Substitutions in a nanobody modelled against a DUF3168 domain-containing protein

An arginine on one strand of the target placed a positive charge within a site that also held exposed aromatic side chains and a loop bearing tyrosine, valine and proline. The target was a DUF3168 domain-containing protein from a marine sediment metagenome, possibly just one domain of it, and the binder was a nanobody. All structures and outcomes were computed, so each verdict reflects a prediction and not an experiment.

Target sequence: MIDAVAAIREVLLADAALVVKVGDRVYLQRLPEGHDFDNQAVVLTIRGGSTDLYVPFIRPSVQFQCWGKDTIDAQETYRLLHDALHDKSRVAVGSGFLVYAFEEVHGQNLIDPDSKRPYVVAMFRAILRKD

Starting nanobody: QVQLQESGGGLVQAGGSLRLSCAASGRGFDDYEIAWFRQTPGKEREFVAAIILKYDILLYADSVKGRLTISRGNAKNTVSLQMNVLKPDDTAVYYCAALGIHSLGGYDYWGQGTQVTVSS

Here is the predicted structure of the unmutated complex.
Amino acid sequence: MIDAVAAIREVLLADAALVVKVGDRVYLQRLPEGHDFDNQAVVLTIRGGSTDLYVPFIRPSVQFQCWGKDTIDAQETYRLLHDALHDKSRVAVGSGFLVYAFEEVHGQNLIDPDSKRPYVVAMFRAILRKD
Amino acid sequence: QVQLQESGGGLVQAGGSLRLSCAASGRGFDDYEIAWFRQTPGKEREFVAAIILKYDILLYADSVKGRLTISRGNAKNTVSLQMNVLKPDDTAVYYCAALGIHSLGGYDYWGQGTQVTVSS
């Protein structure tokens, strides 16, 4: 079984422009407790995958949250994520192989009601295989 | 809601070529991924190739890479599978199938299949 989370995270962490701004702050599902909101970060959530054993690919739908200290900063995180992943193809990583990725839903500016912090949410489709 | 029908199957000598066609009826054709599968008796279905129509993204099984080519067909709402340098191992019933590109499930719509037989 392909580890979609690991593979997508490895693709993002290999992008120099993104990493300059977010470091290793690419998280699963939610920001960690104690996250410093002055720092840019990406949170990803996998929305399903392939259950068909006959198909050598999975096609996760991936939600991203792109965080920053204000809306302008969060939009920068989103543009860096977009450039790191949109139209990315044929990328080998330790946990798999990214065949192709594309944006399904453009970034939308939101305010988190609990923290009152801005973030951008976007949806991507990734196509992954073993090897 | 899409209905699929395959055509172009038949008997061919090893080393020969065939062109399969998948015709779709219904609305929203470009919102689908169209795939070809094949199946021999007693075996599980095998993925062959797929096209994500909206983005023109092509996917191939390793076993057919370089010999089979999936593309949009010449006729409206069709997908073609060009099959070259055919081998006896390619003998199977070939099915086209459709999956909405935002679906989280498996292929929901299937054709009835077309037989390809490759003689040595």
């Amino acid at each position: 079984m392909i580890d979609a989370v690991a593979a997508i995270r490895e693709v993002l962490l290999a992008d120099a422009a993104l990493v300059v701004k977010v470091g290793d702050r690419v998280y699963l599902q939610r920001l960690p407790e104690g996250h410093d909101f002055d720092n840019q970060a990406v949170v990803l959530t996998i929305r399903g995958g392939s259950t068909d054993l006959y198909v050598p690919f999975i096609r996760p739908s991936v939600q991203f949250q792109c965080w920053g200290k204000d809306t302008i900063d969060a939009q920068e995180t989103y543009r860096l994520l977009h450039d790191a992943l949109h139209d990315k193809s044929r990328v080998a990583v330790g946990s798999g192989f990214l065949v192709y990725a594309f944006e399904e839903v453009h970034g939308q500016n939101l305010i988190d009601p609990d923290s009152k912090r801005p973030y951008v949410v976007a949806m991507f489709r990734a196509i992954l295989r073993k090897d | 809601q899409v209905q699929l029908q395959e055509s172009g199957g038949g008997l061919v000598q090893a080393g020969g070529s065939l062109r399969l066609s998948c015709a779709a009826s219904g609305r929203g054709f470009d919102d689908y991924e169209i795939a070809w599968f094949r199946q021999t008796p007693g075996k599980e279905r095998e993925f062959v190739a797929a096209i994500i129509l909206k983005y023109d993204i092509l996917l191939y099984a390793d076993s057919v890479k370089g010999r089979l080519t999936i593309s949009r067909g010449n006729a409206k709402n069709t997908v073609s599978l060009q099959m070259n340098v055919l081998k006896p191992d390619d003998t199977a019933v070939y099915y086209c199938a459709a999956l909405g590109i935002h679906s989280l499930g498996g292929y929901d719509y299937w054709g009835q299949g077309t037989q390809v037989t490759v003689s040595s």

Numbering ran sequentially along each chain, not by an antibody scheme. The binder's E33 formed a salt bridge with the target's arginine, R59. Its framework residues F37, R45 and F47 covered the target's Y54 to F57, while its CDR2 lay against the target's F57, V99, Y100 and F102. Each round made substitutions in the reference, the best nanobody up to that point.

Round 1 made I101F and Y107R in CDR3, and the variant was predicted to bind more weakly than the reference. I101 had only grazed the target's E104 and R125, whereas Y107 had rested on the target's V55. The variant could not be placed reliably. A second positive charge near the target's R59 may have been unfavorable, but neither substitution was tested alone.

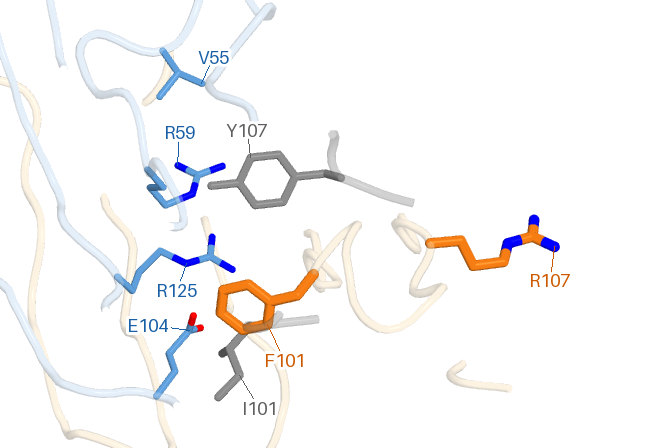
I101F and Y107R overlaid on the reference pose, with old side chains gray, new ones orange and the target's V55, R59, E104 and R125 blue. Dashes in these pictures mark polar contacts in a single prediction; the text follows the consensus of the predictions, so the two can differ.

In round 2, the Y55H, H102T variant engaged the target less strongly than the reference in the model. Y55 in CDR2 had packed against the target's F102, and H102 in CDR3 had hydrogen-bonded to the target's E104. No dependable pose emerged. Histidine offers less hydrophobic surface than tyrosine, and threonine has less reach than histidine, so either contact could have suffered.

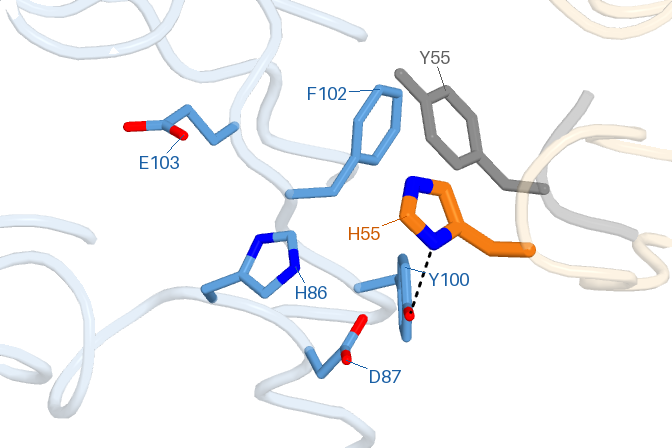
Y55H near the target's D87, Y100 and F102.

Round 3 combined I57V, L59V and Y107K, and predicted affinity went down. In CDR2, I57 had touched the target's Y100 and L59 its F57 and V99. The substitutions shortened both side chains and put a charge where Y107 had met the target's V55. The pose was too uncertain to assign the loss to any one of them.

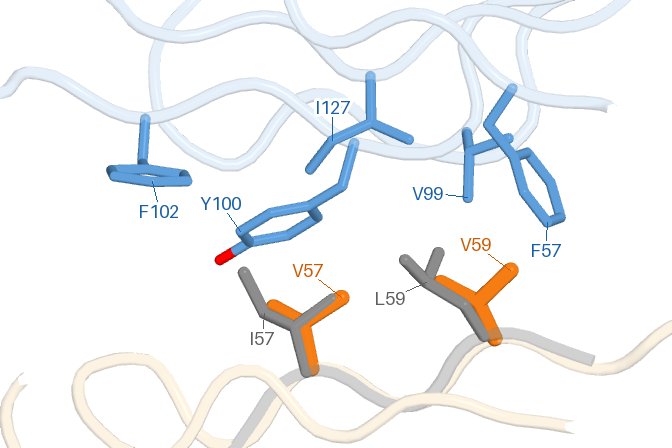
L59V and I57V overlaid on the reference pose, beside the target's F57, V99 and Y100.

Upon E33Y and L99F in round 4, the complex was predicted to form less readily. E33 in CDR1 and L99 in CDR3 had both contacted the target's R59. Tyrosine cannot form the salt bridge, and two new rings may have crowded the arginine, although the model gave no trustworthy geometry to confirm this.

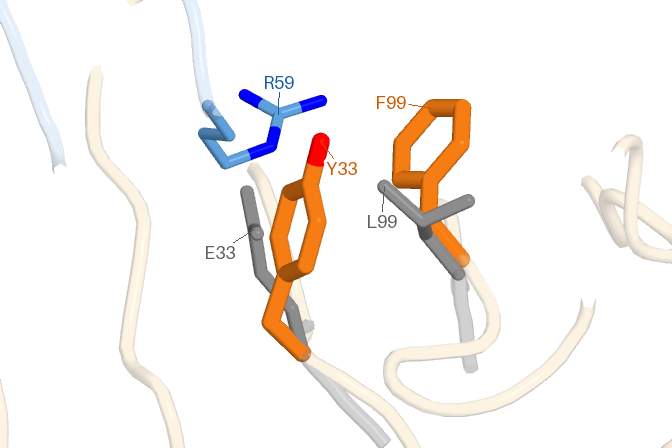
E33Y and L99F overlaid on the reference pose at the target's R59.

In round 5, I101T, H102K and Y107E were together predicted to be detrimental to binding. Lysine might in principle have paired with the target's E104, as H102 had, but no convincing complex was obtained. The accompanying changes removed hydrophobic surface, including the ring that had lain on the target's V55.

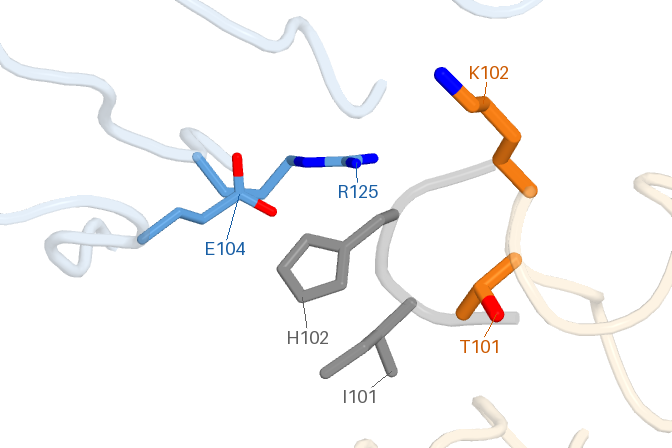
H102K and I101T overlaid on the reference pose near the target's E104 and R125.

With I101S, H102Q and S103E in place in round 6, modelled binding fell. Of these CDR3 residues, only H102 had made firm contact, with the target's E104, while S103 had brushed the target's R125. The variant's position was unresolved. Losing the histidine ring was one possible cause, and the new glutamate did not evidently profit from the nearby arginine.

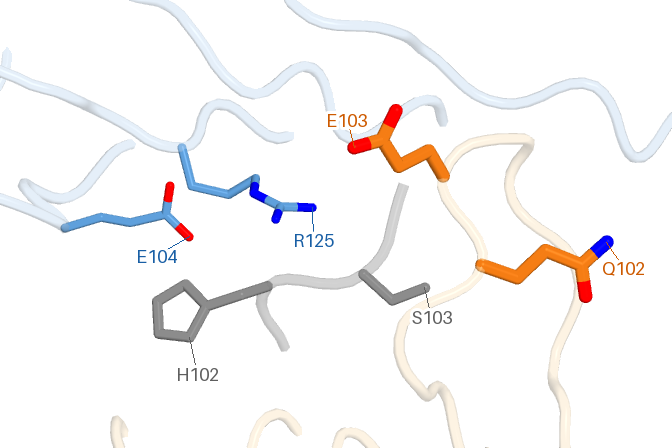
H102Q and S103E overlaid on the reference pose beside the target's E104 and R125.

Round 7 paired L99I with Y107Q, giving a variant expected to bind more weakly than the reference. L99 had lain against the target's R59 and Y107 against its V55, and again no reliable pose was found. Isoleucine preserved the hydrophobic character of position 99, which made the lost aromatic ring the likelier, though unproven, cause.

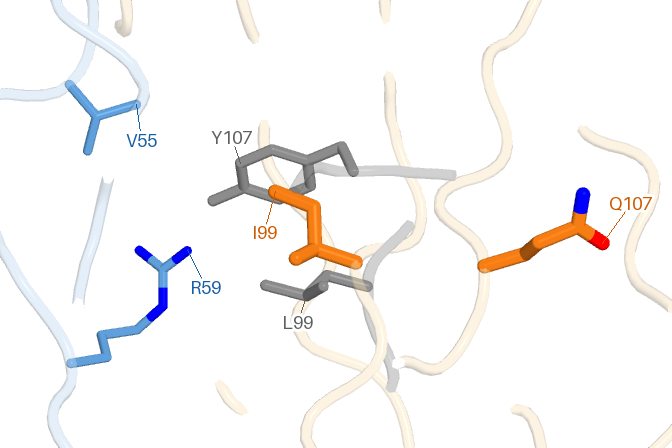
Y107Q and L99I overlaid on the reference pose near the target's V55 and R59.

The I52T, L99S, L104G variant of round 8 engaged the target less strongly in the prediction. I52 in CDR2 and L104 in CDR3 had made marginal contact with the target's I127 and G49, respectively, and L99 had packed on the target's R59. The variant lacked a credible pose, perhaps because so much nonpolar surface was removed at once.

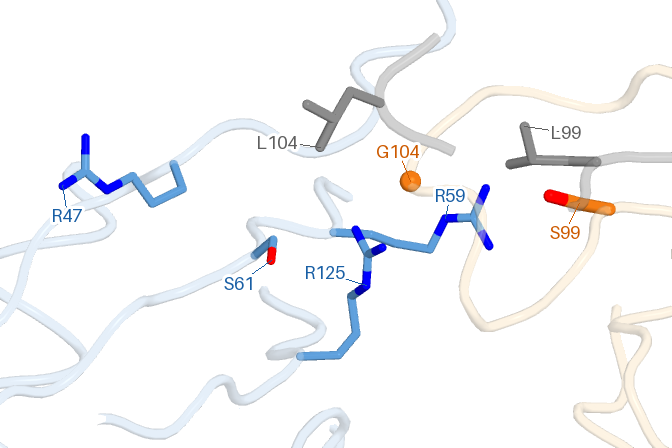
L104G and L99S with the target's R47, R59, S61 and R125.

Round 9 tested L99M alone, and predicted affinity went up. Methionine packed against the target's R59 just as leucine had, so the contacts did not explain the gain. Its flexible, unbranched chain may have fitted the aliphatic part of the arginine more closely. This variant became the reference.

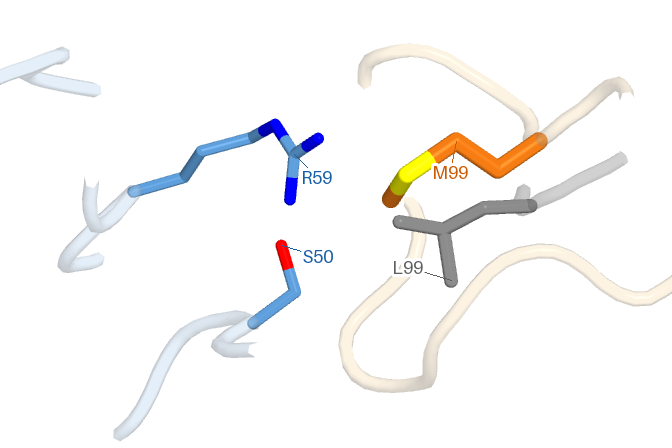
L99M beside the target's S50 and R59.

Upon Y55F, I57V and M99I in round 10, the complex was predicted to form more readily. Each new residue kept its predecessor's partners: the target's Y100 and F102 for position 55, Y100 for position 57 and R59 for position 99. In addition, the binder's Y60 backbone gained a hydrogen bond to the target's R129, and the binder's I101 packed on the target's F102. All three substitutions were carried forward, with the credit undivided. I57V and isoleucine at 99 had both appeared in earlier losing variants, which showed how little a combined result says about its parts.

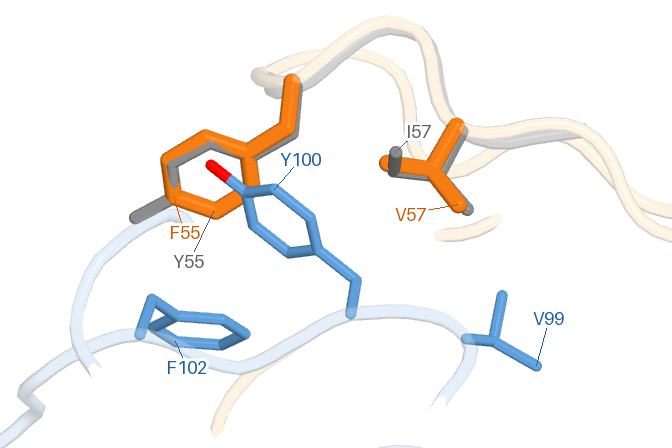
Y55F and I57V against the target's V99, Y100 and F102.

In round 11, F55N with I99L was predicted to be strongly detrimental to binding. F55 had sat against the target's Y100 and F102, and I99 against its R59, but the variant could not be positioned with confidence. Leucine had already been accommodated at 99 in the starting design, so suspicion fell mainly on placing a small polar amide against two aromatic rings.

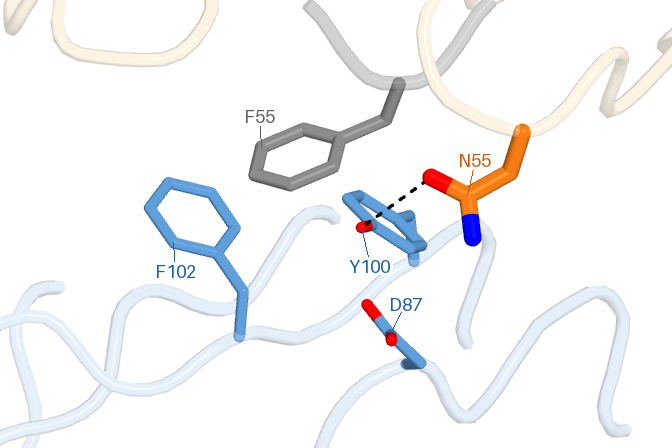
F55N near the target's D87, Y100 and F102.

With L59M and G106A in place in round 12, computed binding fell, and the pose shifted. L59 had packed on the target's F57 and V99, whereas M59 touched its P56, F57 and R129. In CDR3, A106 lost the faint contact glycine had made with the target's D52. The binder's I52 now reached the target's F57 and V99, and its F55 the target's S89. However, framework residues F37 and F47 left the target's V55, and F47 also left the target's F57, which probably outweighed those gains.

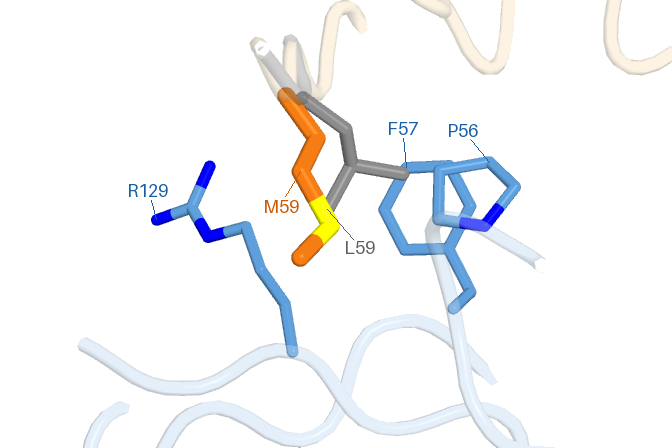
L59M with the target's P56, F57 and R129, the earlier binder overlaid on the new pose.

Round 13 introduced I99M and L104Y, and the variant was predicted to bind more tightly than the reference. Position 99 stayed against the target's R59. Y104 kept leucine's packing on the target's G49 and extended to its S61, adding a hydrogen bond, although the binder's Y60 lost its backbone bond to the target's R129. The longer, polar ring plausibly helped, but methionine may also have contributed. Both were retained.

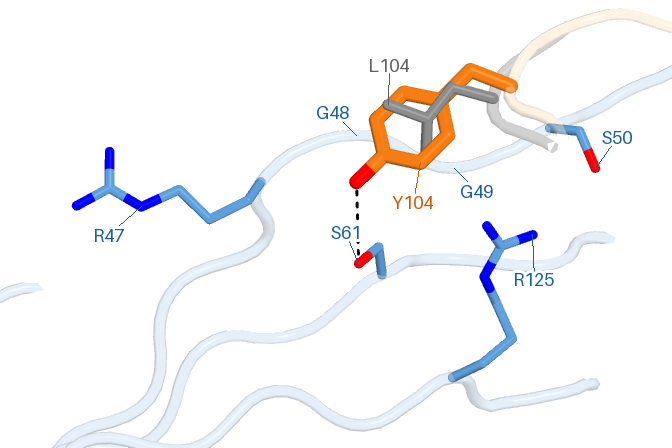
L104Y near the target's G48, G49, S61 and R125.

In round 14, the L53V, Y104H variant engaged the target more strongly in the model. Position 53 in CDR2 made no persistent contact before or after. H104 gave up the target's S61 and lay over its G48 and G49, while the binder's L59 gained contact with the target's I127. The hydrogen bond to S61 thus appeared dispensable, and a compact ring may have suited the exposed backbone of two glycines. An indirect effect of L53V could not be excluded. The pair entered the reference.

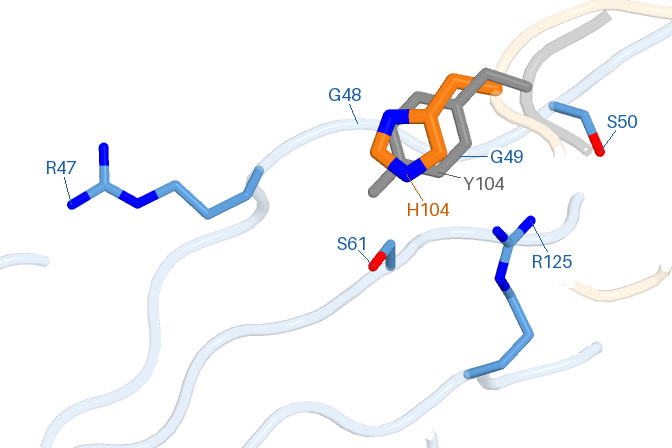
Y104H near the target's G48, G49 and S61.

Round 15 made L58P and S103Q, and predicted affinity went down. The backbones of L58 in CDR2 and S103 in CDR3 had hydrogen-bonded to the target's R90 and R125, respectively. The variant adopted a different pose, in which those positions bonded instead to the target's R129 and R59. Proline restricts the backbone and may have disturbed CDR2, but its effect was not isolated.

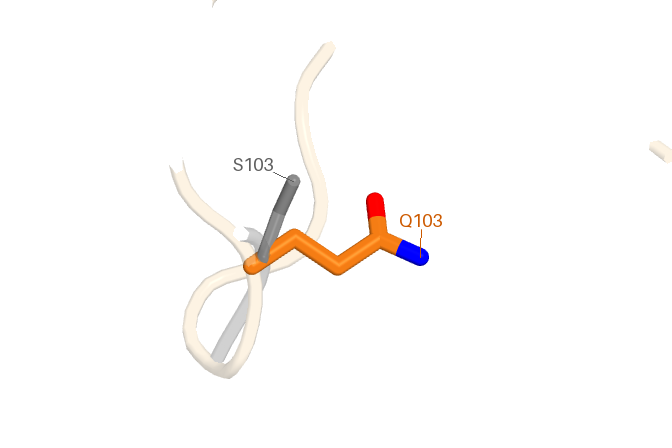
S103Q with the earlier binder overlaid on the new pose and no target residue close enough to be drawn.

Upon I101L and Y107L in round 16, the complex was predicted to form much less readily. Position 101 still packed on the target's F102. Y107, by then resting on the target's D52 and hydrogen-bonding to its R59, gave way to a leucine that touched the target's Y54 instead. The binder's F37 gained contact with Y54 too, and its G105 backbone bonded to the target's S50. Against this, the binder's E44, L58 and H104 lost the target's Y54, R90 and G49, respectively. The pattern suggested that the tyrosine had helped seat CDR3.

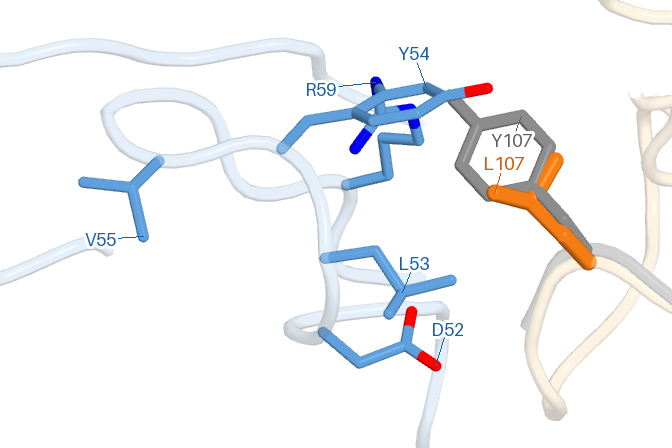
Y107L among the target's D52, Y54, V55 and R59.

In round 17, E33Q with I101M was predicted to be strongly detrimental, and no dependable pose remained. E33 had formed the salt bridge with the target's R59, and I101 had packed on the target's F102. Glutamine keeps the size of glutamate without its charge, so the result was consistent with a need for the ion pair, although I101M may have shared the blame.

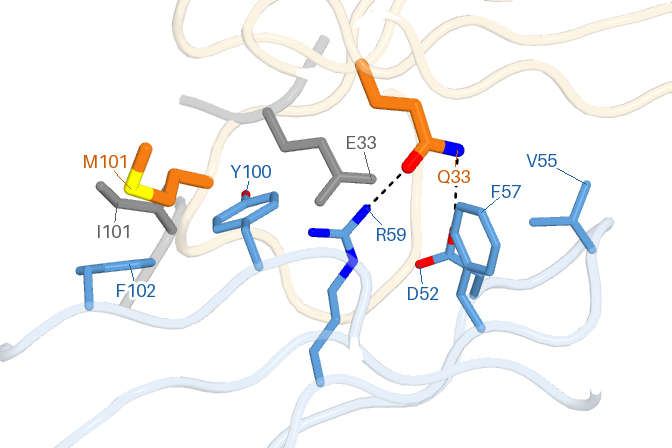
I101M and E33Q with the target's F57, R59, Y100 and F102.

With E33D, F55I and S103D in place in round 18, modelled binding fell sharply. D33 kept the salt bridge to the target's R59, and D103 the backbone bond to its R125. I55 retained the target's Y100 but lost its F102. The binder's H102 picked up that ring and H104 bonded to the target's R125, yet V57, L58 and L59 in CDR2 lost the target's Y100, R90 and I127, respectively. Removing the ring at 55 may have loosened CDR2, and keeping an acid at 33 was not enough to prevent the decline.

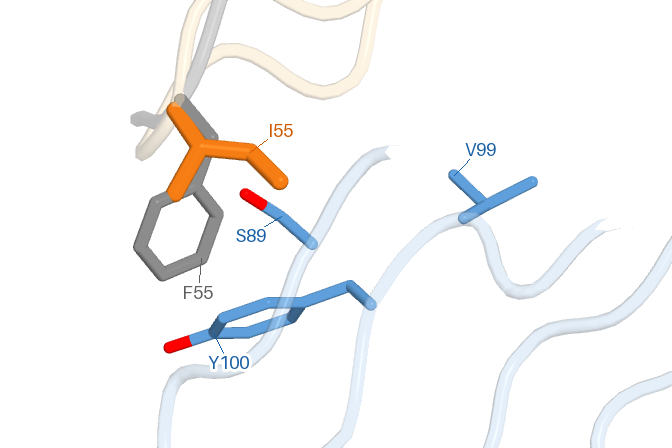
F55I near the target's S89, V99 and Y100, the earlier binder overlaid on the new pose.

The best design was that of round 14, which differed from the start by L53V, Y55F, I57V, L99M and L104H. Its interface was modelled with confidence, and its predicted binding was far better than the start's.

Final nanobody: QVQLQESGGGLVQAGGSLRLSCAASGRGFDDYEIAWFRQTPGKEREFVAAIIVKFDVLLYADSVKGRLTISRGNAKNTVSLQMNVLKPDDTAVYYCAAMGIHSHGGYDYWGQGTQVTVSS

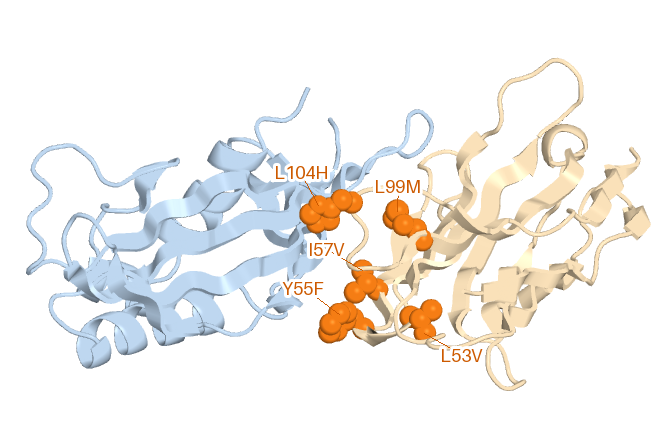
The whole final complex, with the target pale blue, the binder pale orange and side chains that differ from the start as orange spheres.

Overall, the predictions favored a binder that surrounded the target's R59 with glutamate at 33, methionine at 99 and tyrosine at 107. Isoleucine was also accommodated at 99, but only L99M was shown to help on its own. On the target's hydrophobic patch, they favored phenylalanine at binder position 55 against Y100 and F102, supported by aliphatic V57, L59 and I101. Histidines at binder positions 102 and 104 suited the target's E104 and its G48 and G49, respectively. The binder's framework residues F37, E44, R45 and F47 held the target's Y54 to F57, and its D62 paired with the target's R129.

The predictions disfavored variants that removed the charge at binder position 33, replaced Y107 or H102, put a polar or nonaromatic residue in place of the six-membered ring at 55, or displaced the framework and backbone contacts. Each of these cautions rested on combined substitutions, so they identify likely risks, not isolated causes.